# Editing a nanobody against a HicA family toxin

The target is a type II toxin-antitoxin system HicA family toxin from Chloroflexota.

Target sequence: MSKKPEKTFALIFEKPDRNDIDWDDFITLLIYLGASIRQQGGSAHGIKLRNEYAVFHKPHPGHTLYQADLKRIRRFFTNAAIKKVEK

Starting nanobody, numbered sequentially rather than by an antibody scheme: EVQLLESGGGLVQPGGSLRLSCAASGRTISTYIMAWFRQAPGKERELVSEINRGGSTNYADSVKGRFTISRDNSKNTLYLQMNSLKPEDTAVYYCNALRLSSSGVLAYWGQGTLVTVSS

In silico complex, binder last:
Amino acid sequence: MSKKPEKTFALIFEKPDRNDIDWDDFITLLIYLGASIRQQGGSAHGIKLRNEYAVFHKPHPGHTLYQADLKRIRRFFTNAAIKKVEK
Amino acid sequence: EVQLLESGGGLVQPGGSLRLSCAASGRTISTYIMAWFRQAPGKERELVSEINRGGSTNYADSVKGRFTISRDNSKNTLYLQMNSLKPEDTAVYYCNALRLSSSGVLAYWGQGTLVTVSS
Repeated sequence: MSKKPEKTFALIFEKPDRNDIDWDDFITLLIYLGASIRQQGGSAHGIKLRNEYAVFHKPHPGHTLYQADLKRIRRFFTNAAIKKVEK
Repeated sequence: EVQLLESGGGLVQPGGSLRLSCAASGRTISTYIMAWFRQAPGKERELVSEINRGGSTNYADSVKGRFTISRDNSKNTLYLQMNSLKPEDTAVYYCNALRLSSSGVLAYWGQGTLVTVSS
């Protein structure tokens, strides 16, 4: 079962970095936030949220976000929302 | 919980004007980033305009100078004034409320209101 988007968001920002965040839960969160998601070939997914764009790769093998991607994911969310809000 | 209800859509000729309203209930919108999105048939949903908690606004390039976002916190209502409408503005318009921080996220969407610009 997928987690609630609010939970997934909290896990993405949790310290220390988690290694158990499900890709499908990440996608569910993105849809909840209003993102557009386009598969671009293979594992690559182009994601647009507000005025921010990034490409993330669906994990293989496995089903959880790469820990190395968490910093980039946080920056993507920060740029999409906080750059326009917290200023 | 925030509930959002859009209104003010309709059929209008090119060059015409419409004002969309988004009535919020449940909680005050003053702590949210409020936004209008639109989705035309066969296209991805796109951000039209947003207004942050401090009142700063942002617009898609395609609507700058023609659309004005505003909010009235006393009426808990978000507005979109749409002037000089073009056929390309035809879409379902959605109200969005977002609060996003490292400690949590809350997002709410309205049901949409249809705007058709046609001669």

Every structure and outcome here is a computer prediction, with no experiment to confirm it.

## CDR2 and the CDR3 loop

Round 1 tries Asn52→Asp in the binder's CDR2, where the asparagine grazes the target's Lys84. For predicted binding, is this an improvement or a regression over the incumbent, our best design so far?

Prediction: Neither; it performs on par, and the starting design stays. An acid near a lysine could form a salt bridge, but the variant cannot be placed reliably, so that pairing is unconfirmed.

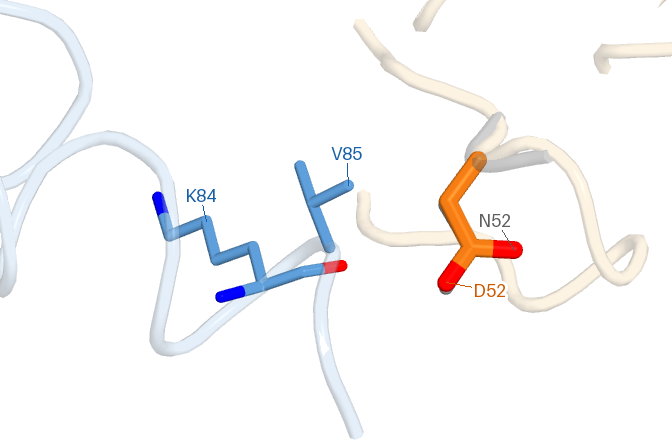
Asn52→Asp is overlaid on the earlier pose, with the old side chain gray, the new one orange and the target's Lys84 and Val85 blue. These views use one predicted model apiece and draw its polar contacts as dashes; the text follows the consensus of the predictions, so the two can differ.

Round 2 makes Ser102→Thr in CDR3, where the serine has no lasting contact with the target. Is the variant expected to bind worse than the incumbent?

Prediction: No, they're comparable. Threonine, one methyl group larger, rests against the target's Phe13, but the contact apparently adds too little to displace the incumbent.

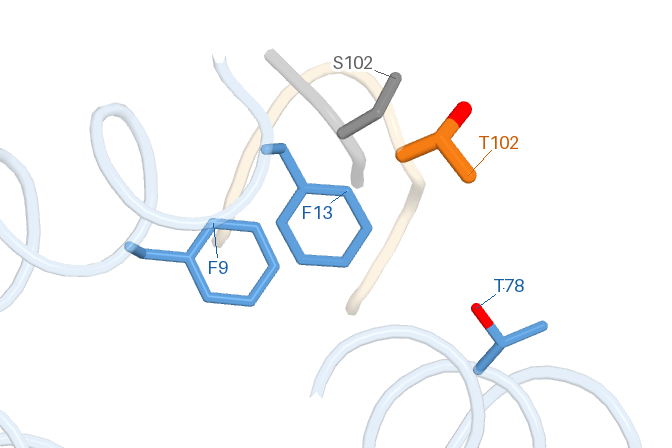
Ser102→Thr is shown with the target's Phe9, Phe13 and Thr78.

Round 3 combines Leu100→Ser + Ser103→Phe + Val105→Ile in CDR3. Leu100 lies against the target's Phe9 and Ala81, Val105 meets its Phe9 and Leu33, and Ser103 has no steady partner. Would swapping in this variant improve our hit?

Prediction: No, it's a lateral change, and the incumbent stays. Ile105 adds the target's Ile82 to its partners, Ser100 only skims Ile82 and Val85, and Phe103 finds no stable contact. Packing gained at one position may offset packing lost at another.

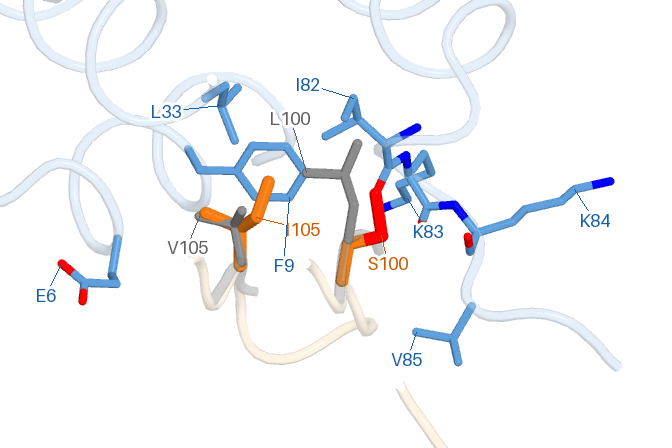
Val105→Ile and Leu100→Ser appear among target residues including Phe9, Leu33, Ile82 and Val85.

Round 4 spans all three CDRs with Ile33→Arg + Asn52→Lys + Ser101→Asp. The binder's Ile33 leans on the target's Val85, Asn52 grazes its Lys84, and Ser101 makes no consistent contact. How would these edits change the interaction?

Prediction: They would weaken it, so they are dropped. No dependable pose emerges. Two new positive charges near the target's Lys84 could be repelled, though no single edit can be blamed.

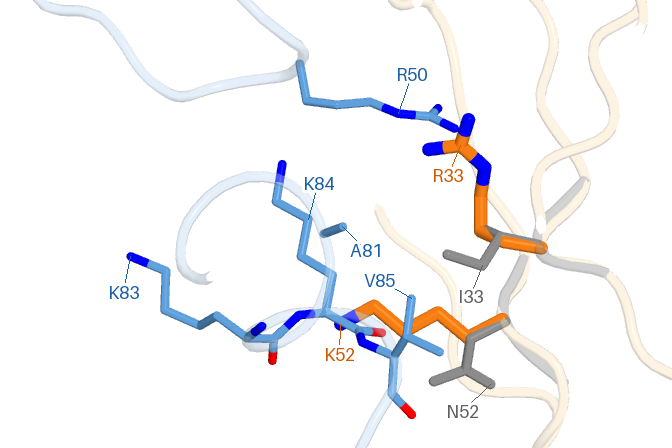
Ile33→Arg and Asn52→Lys are overlaid on the earlier pose near the target's Arg50, Lys83, Lys84 and Val85.

Round 5 tests Arg53→Lys in CDR2, where the arginine lightly touches the target's Val85. Does predicted binding improve or regress?

Prediction: Neither, and the incumbent holds. Lysine keeps the positive charge and the same faint contact, which may explain the tie. Elsewhere, the binder's Ile33 picks up the target's Ala81.

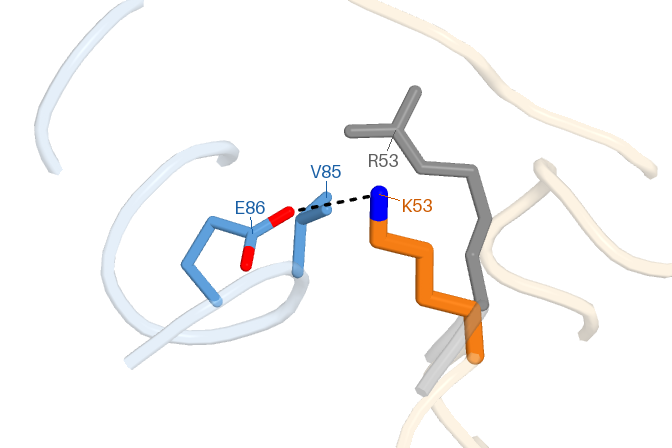
Arg53→Lys sits beside the target's Val85 and Glu86.

## CDR3 and the target's helices

Round 6 introduces Gly104→Leu, at a glycine that just reaches the target's Phe9. Is this variant a worse binder in the model?

Prediction: No, the two are about level, and the edit is not kept. Leucine still only brushes Phe9, so its bulk seems to buy little packing. The binder's Asn52 gains a hydrogen bond to the backbone of the target's Val85, without a clear benefit.

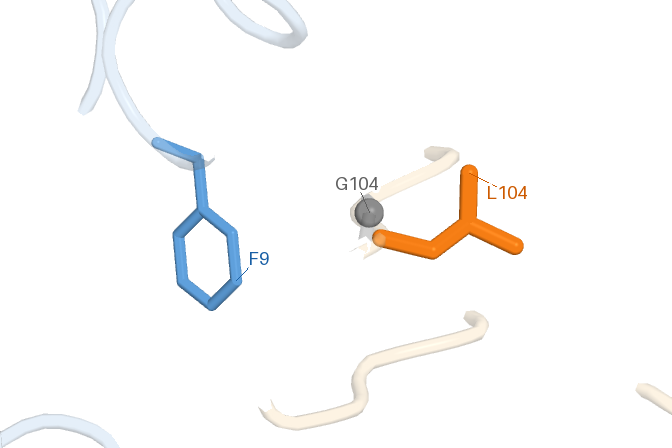
Gly104→Leu is drawn with the target's Phe9.

Round 7 combines Leu100→Ser + Ser103→Phe + Gly104→Val. In the incumbent, Leu100 contacts the target's Phe9 and Ala81, Ser103 has no regular partner, and Gly104 skims Phe9. Would the swap improve our hit?

Prediction: Yes, an improvement, and all three edits enter the incumbent. Ser100 hydrogen-bonds to the backbone of the target's Lys83. Phe103 lightly touches its Glu6, Phe9, Ala10 and Phe13, while Val104 grazes Phe9. The first two edits also appeared in round 3's tie, so their setting seems to matter. A β-branched valine replacing flexible glycine might steady the loop, but the credit belongs to the combination.

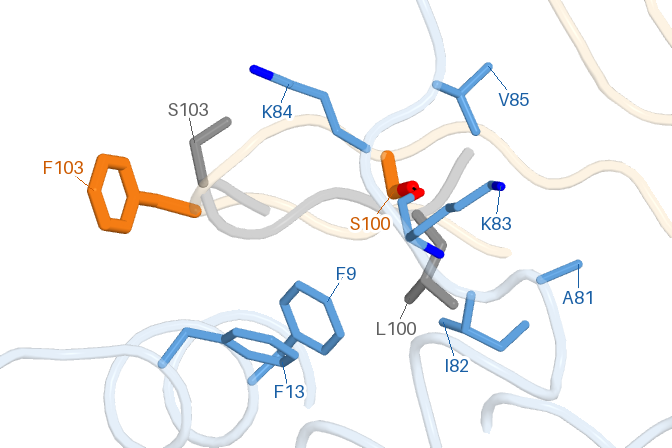
Leu100→Ser and Ser103→Phe are shown with target residues including Phe9, Phe13, Ala81 and Lys83.

Round 8 makes Val105→Ile alone, at a valine now resting on the target's Phe9. How would this change the interaction?

Prediction: It would strengthen it, and Ile105 is carried forward. Isoleucine contacts both Phe9 and Leu33 of the target, so its extra carbon probably fills this hydrophobic patch better. The design now differs from round 3's only by Val104, suggesting that these neighboring positions work together.

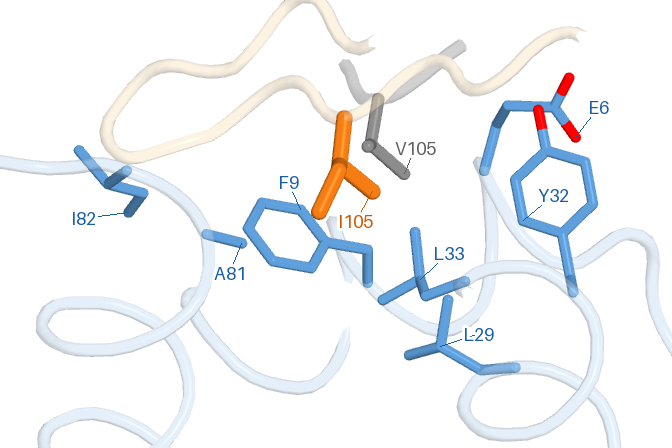
Val105→Ile is surrounded by target residues including Phe9, Leu29, Leu33 and Ile82.

Round 9 moves one position along with Leu106→Phe, where the leucine lies against the target's Glu6. Is that a predicted improvement or a regression?

Prediction: A large regression, so Leu106 stays. The modelled arrangement becomes uncertain. Both residues are hydrophobic, but a broad, rigid ring may not fit where leucine does.

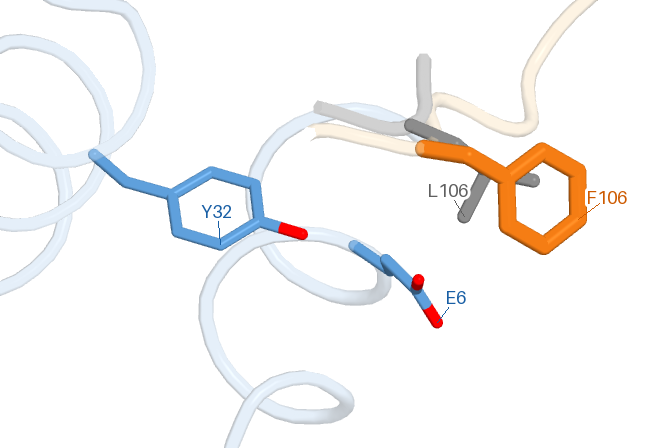
Leu106→Phe is drawn near the target's Glu6 and Tyr32.

## The CDRs and the target's charged loops

Round 10 brings together Glu50→Ser + Ser101→Pro + Ala107→Met. The binder's Glu50 forms a salt bridge with the target's Arg50, and Ser101 brushes the target's Phe9 and Ile82. Ala107 nestles against the target's Tyr32 and hydrogen-bonds to it through its own backbone. Is the variant expected to bind worse?

Prediction: Yes, far worse, and it is discarded. No trustworthy pose remains. Serine cannot supply the salt bridge, proline could distort CDR3, and methionine could crowd Tyr32. This round cannot separate those possibilities.

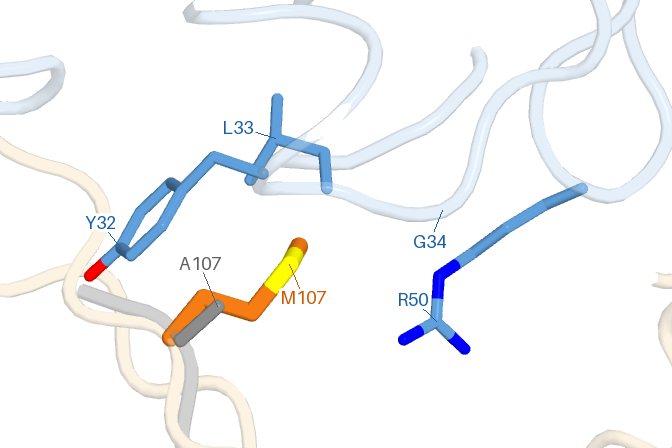
Ala107→Met is overlaid on the earlier pose beside the target's Tyr32, Leu33, Gly34 and Arg50.

Round 11 tries Ser102→Ala, at a serine that now skims the target's Phe9, Phe13 and Ile82. Would this swap improve our hit?

Prediction: No, it's a sideways move, and serine stays. Alanine holds no steady contact. Together with the threonine tie in round 2, this suggests that several small side chains serve equally well here.

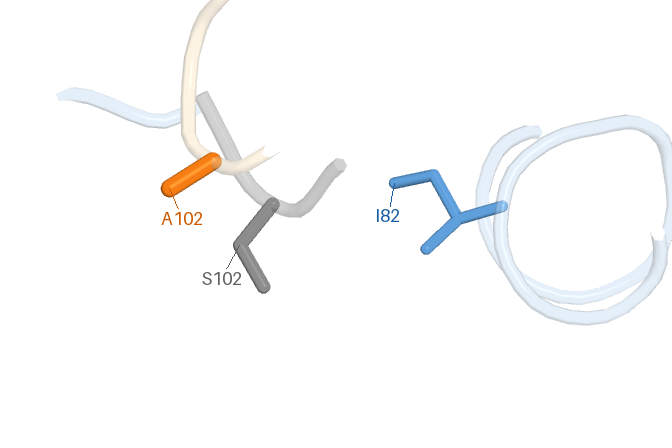
Ser102→Ala appears with the target's Ile82.

Round 12 makes Arg53→Glu in CDR2, where the arginine currently has no persistent target contact. How would that change the interaction?

Prediction: It would weaken it greatly, so Arg53 is retained. The variant has no reliable pose, and lost contacts cannot explain the drop. Since lysine was tolerated, the reversed charge may be responsible, perhaps through repulsion from the target's nearby Glu86.

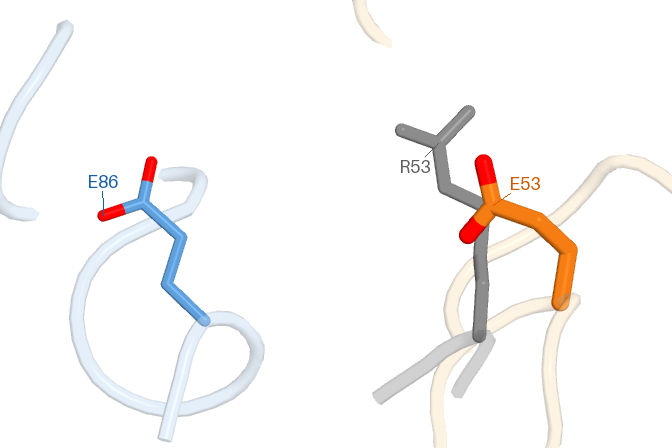
Arg53→Glu is shown near the target's Glu86.

Round 13 tests Val104→Tyr in CDR3, where the valine makes glancing contact with the target's Phe9. Does predicted binding improve or regress?

Prediction: It improves, and Tyr104 joins the incumbent. Like glycine, leucine and valine before it, tyrosine only grazes Phe9. The contacts do not account for the gain.

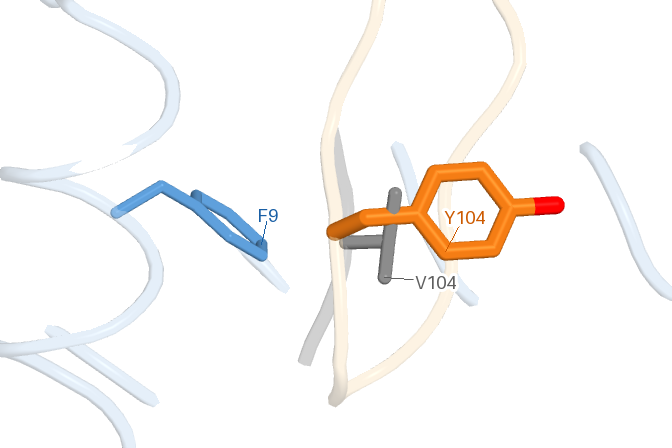
Val104→Tyr is drawn with the target's Phe9.

Round 14 makes Glu50→Gln in CDR2. The glutamate forms salt bridges with the target's Arg50 and Lys84, and also lies against that lysine. Is the variant a worse binder in the model?

Prediction: Yes, much worse, so Glu50 stays. No convincing pose is found. Glutamine has nearly the same shape but no charge, which points to the salt bridges as an anchor. Losing this charge could also explain round 10.

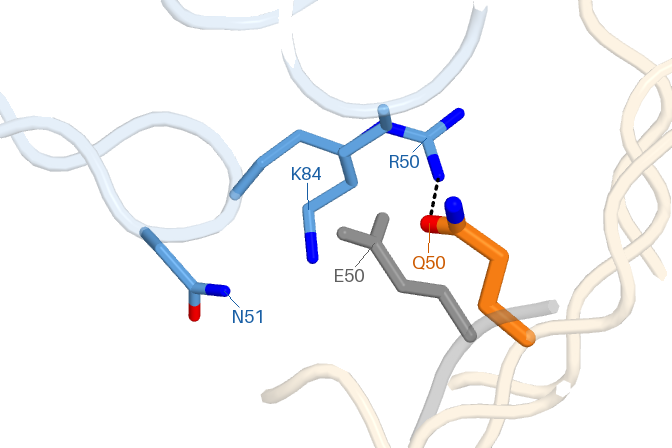
Glu50→Gln appears with the target's Arg50, Asn51 and Lys84.

## CDR1 and its neighbors

Round 15 tries Ile33→Ala in the binder's CDR1, where the isoleucine presses against the target's Lys84 and Val85. Would swapping it in improve our hit?

Prediction: Yes, an improvement, and Ala33 is adopted. Alanine keeps only the Lys84 contact, but its neighbors gain. The binder's Arg53 makes a backbone-to-backbone hydrogen bond with Lys84, and Ser100 meets the target's Ala81. The smaller side chain may let the surfaces settle closer. This apparently outweighs two costs: Arg53 approaches the target's like-charged Lys87, and the binder's Phe37 loses contact with the target's Arg50.

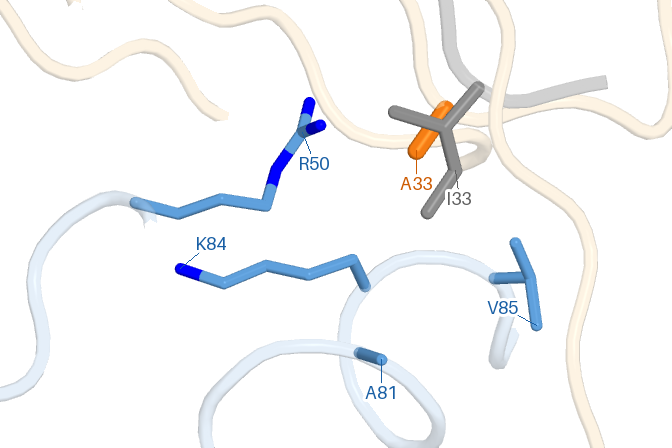
Ile33→Ala is shown with the target's Arg50, Ala81, Lys84 and Val85.

Round 16 makes Met34→Ile in CDR1, at a methionine in only faint contact with the target's Arg50. How would it change the interaction?

Prediction: It likely wouldn't, and Met34 stays. Isoleucine's contact is just as faint. This position usually points into a nanobody's core, which may explain why a hydrophobic exchange matters little.

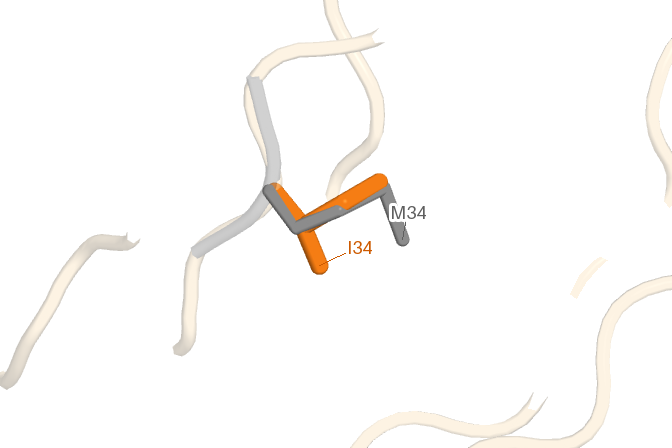
Met34→Ile is shown with no target residue close enough to draw.

Round 17 combines Ala33→Ile + Ser100→Leu + Ser102→Arg. The binder's Ala33 contacts the target's Lys84, Ser100 its Ala81 and Ile82, and Ser102 its Phe13. Is this a predicted improvement or a regression?

Prediction: A large regression, and the incumbent stands. Ile33 meets the target's Ala81 and Val85, Leu100 reaches its Phe9, Phe77 and Ala81, and Arg102 stays against Phe13. The binder's Phe37 regains the target's Arg50, and Asn58 hydrogen-bonds to the target's Asn51.

However, Arg53 loses its backbone bond to Lys84 as it leaves Lys87, and the binder's Leu98 loses Ala81. The bulkier residues may prop the surfaces apart. Restoring Ile33 undoes round 15's gain, but each edit's share of this drop is unknown.

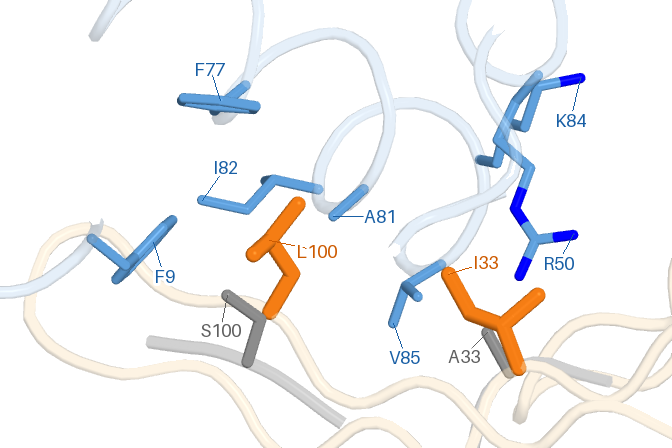
Ser100→Leu and Ala33→Ile appear among target residues including Phe9, Phe77, Ala81, Lys84 and Val85.

## The whole interface

The best design comes from round 15 and carries Ile33→Ala + Leu100→Ser + Ser103→Phe + Gly104→Tyr + Val105→Ile. Its predicted binding is far better than the starting design's, and its interface is modelled with confidence.

Final sequence: EVQLLESGGGLVQPGGSLRLSCAASGRTISTYAMAWFRQAPGKERELVSEINRGGSTNYADSVKGRFTISRDNSKNTLYLQMNSLKPEDTAVYYCNALRSSSFYILAYWGQGTLVTVSS

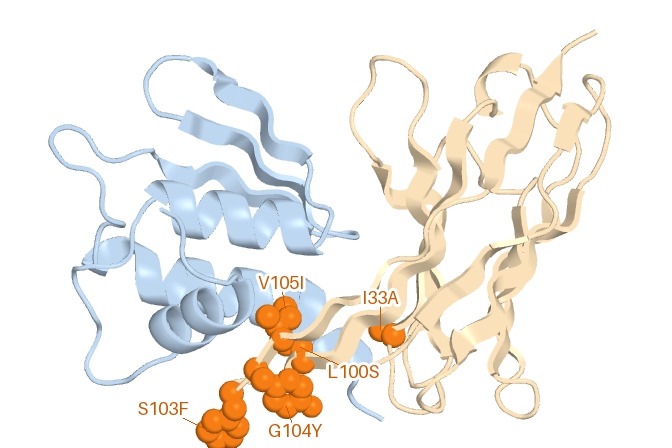
The final complex shows the target in pale blue, the binder in pale orange and the side chains changed from the start as orange spheres.

The predictions favor a negative charge at binder position 50, pairing with the target's Arg50 and Lys84. Beside it, they favor a small residue at 33, which seems to let the backbone of Arg53 reach Lys84. Arginine or lysine is tolerated at 53.

Along the target's helices, the predictions favor aliphatic side chains of the right size: the binder's Ile105 against Phe9 and Leu33, and Leu106 against Glu6. Tyr104 helps for reasons the contacts leave open, while Ser100 and Phe103 are supported only in combination. Position 102 accepts small residues.

Several other contacts are never tested singly. The binder's Ala107 and Trp109 hydrogen-bond with the target's Tyr32, Glu44 forms a salt bridge with its Arg38, and Leu47, Asn96 and Leu98 gather around its Arg50.

The predictions argue against neutralizing the binder's Glu50, placing glutamate at 53 or putting phenylalanine at 106. They also disfavor the combinations that add positive charges at 33 and 52, or bulk at 33, 100 and 102.